# Mutating a minibinder against a putative 3-methyladenine DNA glycosylase

The target is a putative 3-methyladenine DNA glycosylase from Gammaproteobacteria, or possibly one domain of it.

Target sequence: MRNLKSKLQYEFFLRPSEVVAPDLLNTTLIIGDNRCEIIEVEAYGGSNDPASHAFNGPTPRSQIMFDTVGTIYIYQIYGMHFCFNVVAHQENQPGAVFIRAVQCRQNGYINGPGKFCKAWSIDKSMNGISLVQSNSHYFIQNHTINEYITTSRIGIKKGKDLLWRFKRKD

Starting binder: MSTKELMEKALEILEFIAKNKLSKEHLMNAQDLIKVVEEAKEAKDPELKRYLRDMAELSIEHLEKVIKKFKEKNQ

The two are predicted to dock like this:
């Protein structure tokens, strides 16, 4: 049953976030007993991206974007809402991929990052969990998609010229 | 829910939490709910507006449960 070639490894995430992000489309995210296909994502960078938490260097919240690769990065916005990210970057730049929409067998299409986190009971306790460690119940199964829609990111004030939002067609 | 209806509910929630001195965390969540609804009202991008309204609705759902639990505890 296990096909280890289908699991995304450390080296997959050791690339710029804007390169990793579209490659995550249509892959299967596994979190314990839950699985979904990734439908829409946004990339966030470092000093080259004024919309990123990492723009001005590391803070306690953003340190994970610098220190790790292939890890789950969860942060809280507007008090009670969570955002699910995967850390991806080359060693000389921080970065993360933000998951905005997913397609789940059990939950159907979930269009919204807050809705996704609520549906799967995602909270800060998942922050820092590796997606690339052996024996983990947290990983991503590969599937390549060559066609996708590229646009500006939602809800940012600066960096709108970076077209780092990627969405599966259909 | 319209942004007008969301604001009405958000203000009722904030008033209840403040008057009854629920936790500081609940008060901050209610204040953030107001911010989300204000941003939803001002948003021109339909996708951003939907995202913000969805967040507001989720916050309202949660805080209404908090208030209901508080009322049951104080009967």
């Amino acid at each position: 049953m296990r096909n280890l070639k289908s699991k995304l490894q450390y080296e997959f995430f050791l690339r710029p976030s804007e390169v990793v992000a579209p490659d995550l489309l249509n892959t299967t995210l596994i979190i314990g007993d839950n699985r979904c296909e990734i439908i829409e994502v946004e990339a966030y960078g470092g000093s080259n991206d004024p919309a990123s938490h990492a723009f001005n260097g590391p803070t306690p919240r953003s340190q994970i974007m610098f220190d790790t690769v292939g890890t789950i990065y969860i942060y809280q916005i507007y008090g009670m809402h969570f955002c699910f990210n995967v850390v991806a970057h080359q060693e000389n730049q921080p970065g993360a991929v933000f998951i905005r929409a997913v397609q789940c067998r059990q939950n159907g299409y979930i269009n919204g990052p807050g809705k996704f986190c609520k549906a799967w009971s995602i909270d800060k306790s998942m922050n820092g969990i590796s997606l690339v460690q052996s024996n983990s119940h947290y990983f991503i199964q590969n599937h390549t998609i060559n066609e996708y829609i590229t646009t500006s990111r939602i809800g940012i004030k600066k960096g709108k010229d970076l077209l780092w939002r990627f969405k599966r067609k259909d | 829910m319209s942004t007008k209806e969301l604001m009405e509910k958000a203000l009722e929630i904030l008033e209840f939490i403040a008057k009854n001195k629920l936790s500081k965390e609940h008060l901050m969540n209610a204040q953030d709910l107001i911010k989300v609804v204000e941003e939803a009202k001002e948003a021109k991008d339909p996708e951003l507006k939907r995202y913000l309204r969805d967040m507001a609705e989720l916050s309202i759902e949660h805080l209404e449960k908090v208030i209901k639990k508080f009322k049951e505890k104080n009967q």

None of these binders has been made or tested, so all structures and binding effects are predictions.

## 1. L48I and L58Q

Binder L48 rests on target I154 and G155, and binder L58 on target H81, K115 and K118. Do L48I and L58Q raise affinity?

Result: No, predicted affinity falls sharply, and the starting binder remains the current lead. The mutant has no reliable binding position. Reshaping one greasy contact while making another polar may cost too much packing.

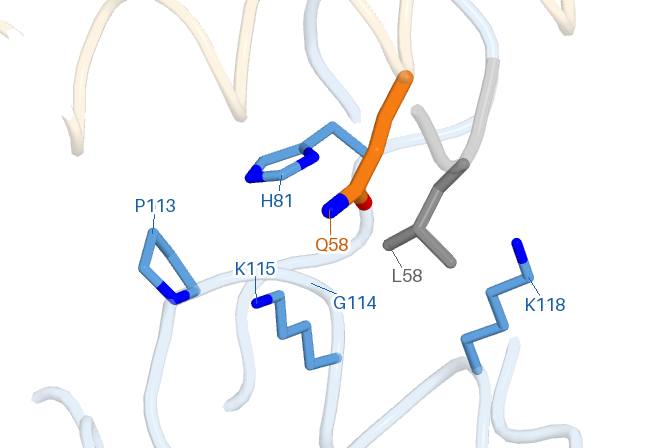
L58Q near target H81, K115 and K118, with the old side chain gray, the new one orange and target residues blue. The close-ups each come from a single predicted structure, whose polar contacts are dashed; the discussion ignores those that don't recur across predictions.

## 2. D32N, Y51F and L58I

Binder D32 touches target Y78 and hydrogen-bonds to target G79's backbone, while binder Y51 lies on target P113. Do D32N, Y51F and L58I help or hinder?

Result: Neither, by prediction, so the lead stands. Binder N32 loses the hydrogen bond, but all three positions keep their packing, and binder I58 adds target G114. These conservative swaps seem tolerated.

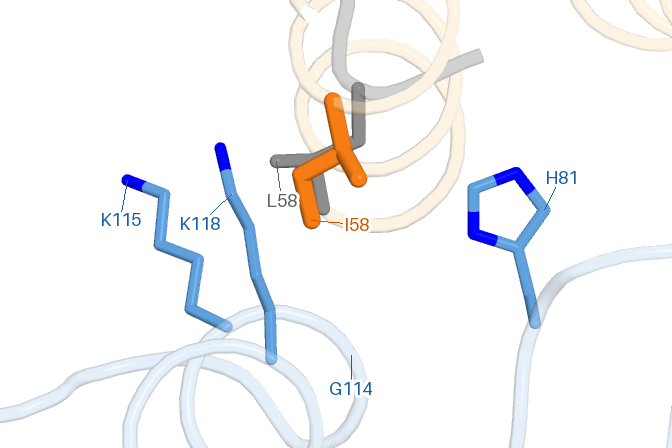
L58I beside target H81, G114, K115 and K118.

## 3. R50H and E61D

Binder R50 hydrogen-bonds to target N111's backbone but sits near the like-charged target K115. Binder E61 forms a salt bridge with target K118. How do R50H and E61D change binding?

Result: They leave predicted binding about as it is and are not kept. Neither new residue holds a steady target contact, suggesting that both original bonds are dispensable.

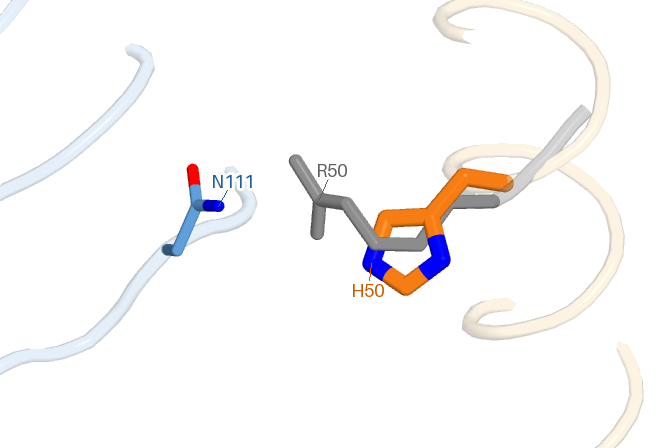
R50H near target N111.

## 4. E47Q, L48R and L52M

Binder E47 forms a salt bridge with target R165, while binder L52 only grazes target Y78. Is the E47Q, L48R, L52M mutant a weaker or stronger partner?

Result: Much weaker, the prediction says. Binder M52 packs on target Y78, and binder R48 hydrogen-bonds to target G155's backbone but leaves target I154. Neutral binder Q47 touches that isoleucine instead of pairing with the arginine. The lost bridge and added positive charge may outweigh the new contacts.

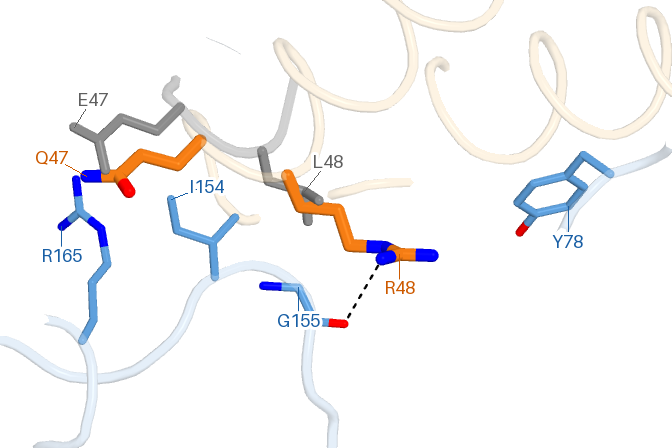
L48R and E47Q near target I154, G155 and R165.

## 5. E39D and S59I

Binder E39 packs against and hydrogen-bonds to target Y78. Binder S59 touches target M80 and hydrogen-bonds to target H81. Are E39D and S59I worth making?

Result: Probably not; binding is predicted to fall steeply. The shorter binder D39 hardly reaches the tyrosine, and binder I59 meets the histidine without a hydroxyl to bond with. Either loss could be responsible.

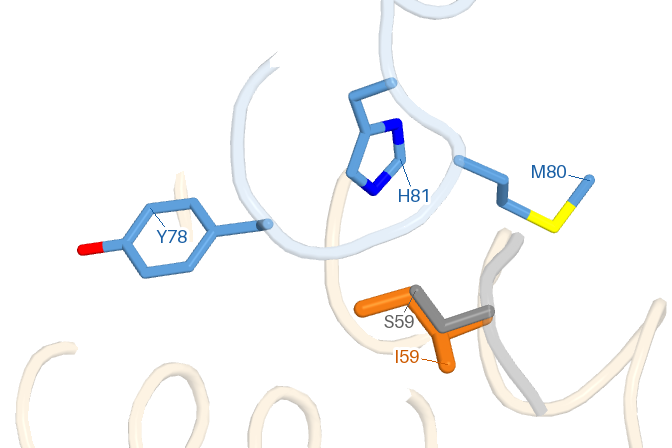
S59I beside target Y78, M80 and H81.

## 6. E47V and M55T

Binder M55 packs on target Y78 and H81, and its backbone hydrogen-bonds to the histidine. Can it become threonine (M55T), alongside E47V, without losing binding?

Result: No, a large drop is expected. Binder T55 keeps both packing partners, but the bridge to target R165 disappears, as do the hydrogen bonds from binder positions 32, 55 and 59. A short, branched side chain may seat this helix poorly.

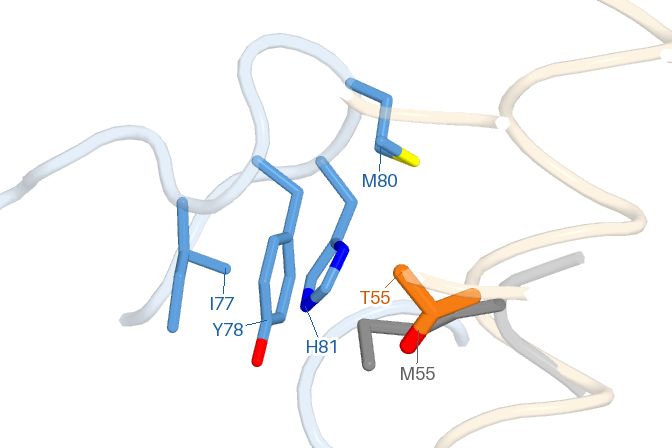
M55T among target I77, Y78, M80 and H81.

## 7. D32Q and L58F

The current lead still has D32 at target Y78 and G79, and L58 at target H81, K115 and K118. Do D32Q and L58F improve affinity?

Result: No, they reduce predicted affinity. Binder Q32 touches both partners without the hydrogen bond, and binder F58 loses target K115. A rigid ring may fit here less well than leucine or isoleucine.

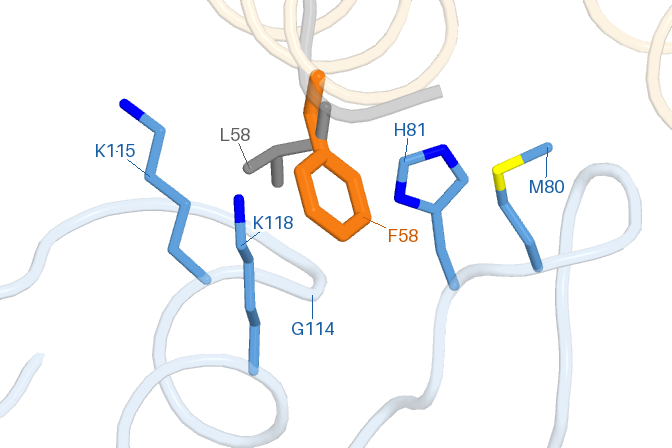
L58F beside target H81, K115 and K118.

## 8. N29Y and E61R

Binder N29 touches target M80, and binder E61 pairs with target K118. What is the verdict on N29Y with E61R?

Result: A predicted hindrance. Binder Y29 adds target G79, but binder R61 finds no steady partner and binder L58 loses target K118. Mutant 3 tolerates losing the same bridge and packing, so charge repulsion or the bulky tyrosine is a likelier cause.

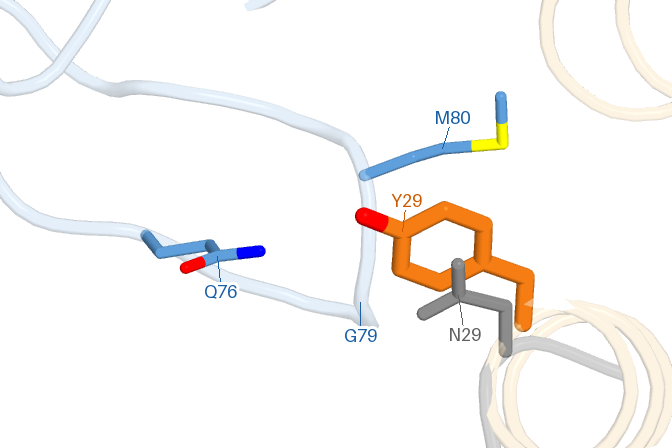
N29Y near target Q76, G79 and M80.

## 9. R50Y and L58F

Binder R50 bonds to target N111, and binder L58 touches both nearby target lysines. What do R50Y and L58F do to binding?

Result: They erode it in the prediction. Binder Y50 makes no lasting contact, although binder Y51 picks up target N111 and G112. Binder F58 again misses target K115, and binder E61 loses its bridge. The repeat casts suspicion on F58 without isolating it.

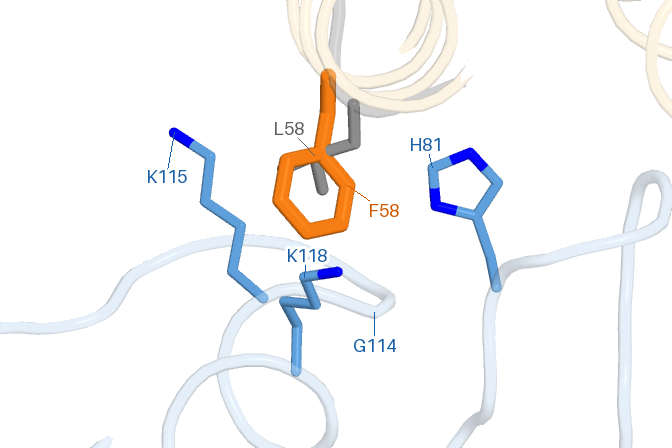
L58F near target H81, G114, K115 and K118.

## 10. D54A, S59Y and H62D

Binder D54 packs against target K115 and forms a salt bridge with it. Binder H62, like S59, touches target M80. Do D54A, S59Y and H62D make a weaker or stronger partner?

Result: A far weaker one is predicted, with no dependable docking. Plausibly, alanine forfeits the bridge, tyrosine crowds the serine's site, and aspartate puts charge against a greasy methionine.

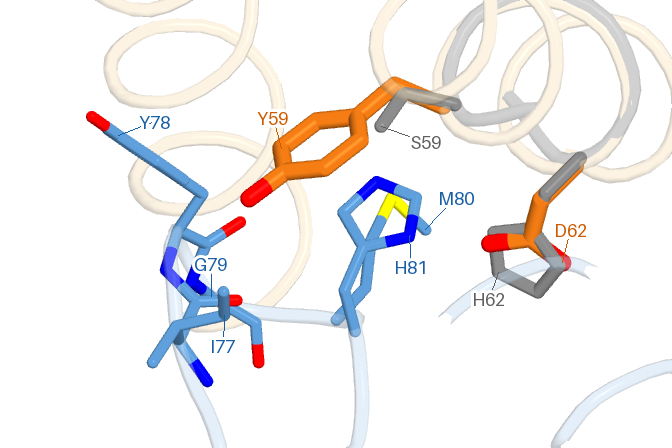
S59Y and H62D, overlaid on the lead's pose, near target Y78, M80 and H81.

## 11. E39T, D54T and L58V

Binder E39 holds target Y78, while binder D54 and L58 share target K115. Is the combination of E39T, D54T and L58V worthwhile?

Result: Probably not; predicted binding drops heavily and the complex is uncertain. Both acids are gone, and all three replacements branch close to the backbone, which tends to destabilize helices and may limit reach.

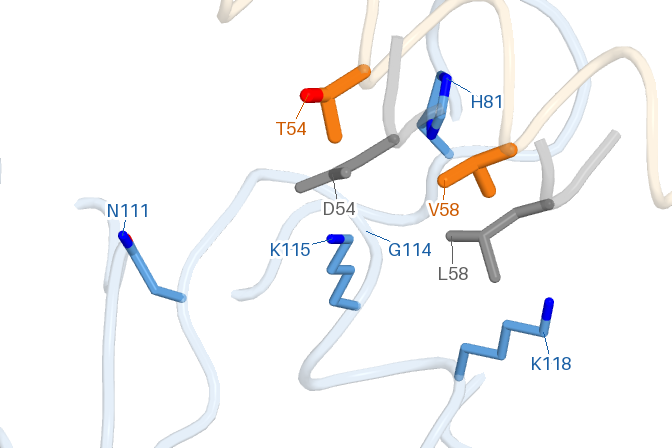
L58V and D54T near target H81, K115 and K118.

## 12. E39M, L48F and H62M

Binder E39, L48 and H62 meet target Y78, the I154–G155 loop and M80, respectively. Can E39M, L48F and H62M be made without sacrificing binding?

Result: Yes, binding is expected to improve, and this mutant becomes the current lead. All three keep their packing partners, and binder M62 also reaches target K118. Broader nonpolar contact apparently outweighs losing the hydrogen bond at binder position 39 and the bridge from binder E61, though no single mutation can claim the gain.

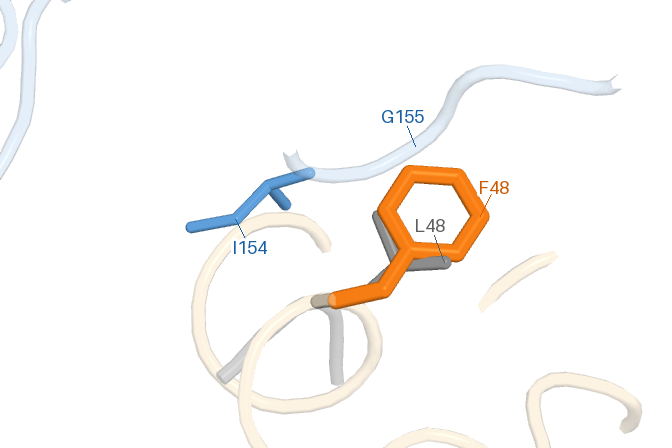
L48F against target I154 and G155.

## 13. V36S, R50N and M55L

In the current lead, V36 and M55 both pack on target Y78, while R50 only brushes target N111. Do V36S, R50N and M55L increase affinity?

Result: No, predicted affinity is much lower. Binder N50 has no steady contact, but binder S36 and L55 keep their partners, so the contacts explain little. Serine may simply cover the tyrosine less well than valine.

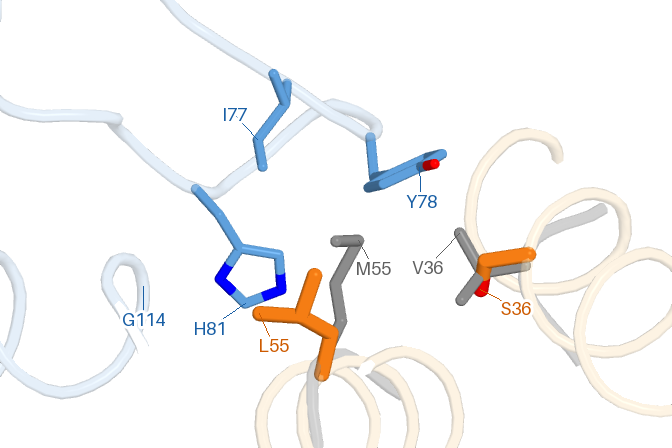
M55L and V36S around target I77, Y78 and H81.

## 14. D54R and S59V

Binder D54 still pairs with target K115, and binder S59 with target H81. Are D54R and S59V a help or a hindrance?

Result: A major hindrance is predicted, and no convincing complex emerges. Arginine presumably repels the lysine, while valine cannot supply serine's hydrogen bond.

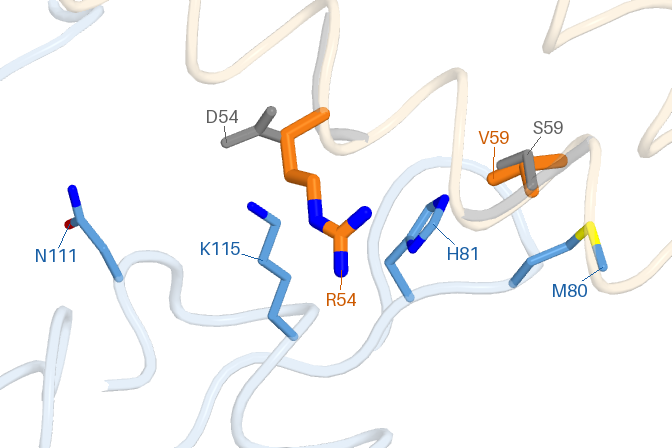
S59V and D54R, overlaid on the lead's pose, near target M80, H81 and K115.

## 15. E47S, F48M and R50F

Binder E47 pairs with target R165 and, like binder F48, touches target I154. How is binding affected by E47S, F48M and R50F?

Result: Predicted binding erodes badly. Binder S47 loses the bridge, binder M48 retains only target G155, and binder F50 merely skims target N111. Mutant 4 suffers similar losses at binder positions 47 and 48, suggesting that this patch matters.

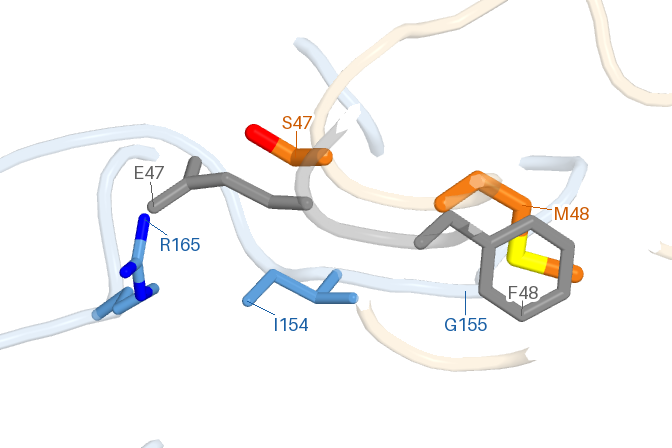
F48M and E47S near target I154, G155 and R165.

## 16. D32M and Y51D

Binder D32 now only packs on target Y78, and binder Y51 lies on target P113. Is the D32M, Y51D mutant a weaker or stronger partner?

Result: Stronger, according to the prediction, and it becomes the current lead. Binder M32 offers the tyrosine a nonpolar surface. Binder D51 keeps the proline contact and adds a salt bridge to target R100, while binder M55 also reaches the proline. Both mutations may contribute.

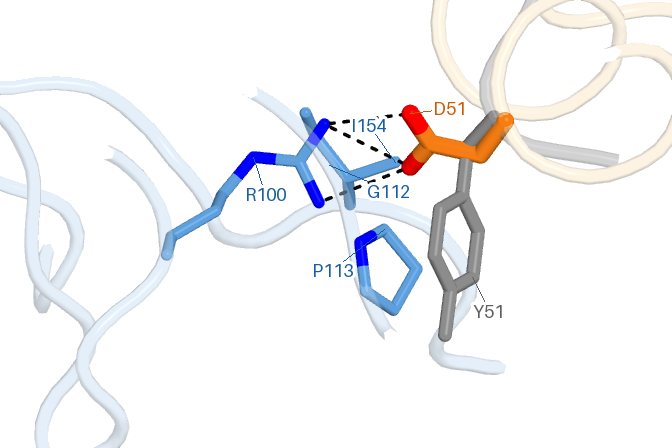
Y51D beside target R100, G112, P113 and I154.

## What this target wants

Mutant 16 is the best design overall, carrying D32M, E39M, L48F, Y51D and H62M. It is predicted to bind far better than the starting binder, with a confidently modelled interface.

Final binder: MSTKELMEKALEILEFIAKNKLSKEHLMNAQMLIKVVEMAKEAKDPEFKRDLRDMAELSIEMLEKVIKKFKEKNQ

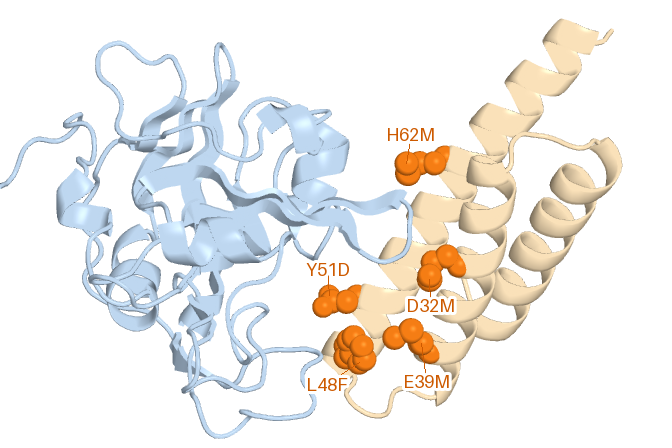
The final complex, with the target pale blue, the binder pale orange and the changed side chains as orange spheres.

Because mutations always come in groups, preferences at single positions are inferences. The predictions favor nonpolar cover for the target's loops: binder M32, V36, M39 and M55 around target Y78, binder F48 on target I154 and G155, and binder M62 and L63 on target M80. Beside target H81, they favor a small hydrogen-bonding serine at binder position 59 and leucine or isoleucine at 58.

They also favor acids facing three of the target's positive charges: binder E47 at target R165, binder D51 at target R100 and binder D54 at target K115. The original bonds from binder R50 and E61 appear optional.

On the binder, the predictions argue against removing the acids at 47 and 54, replacing S59 with a larger residue, shortening the side chain at 39, or putting phenylalanine at 58.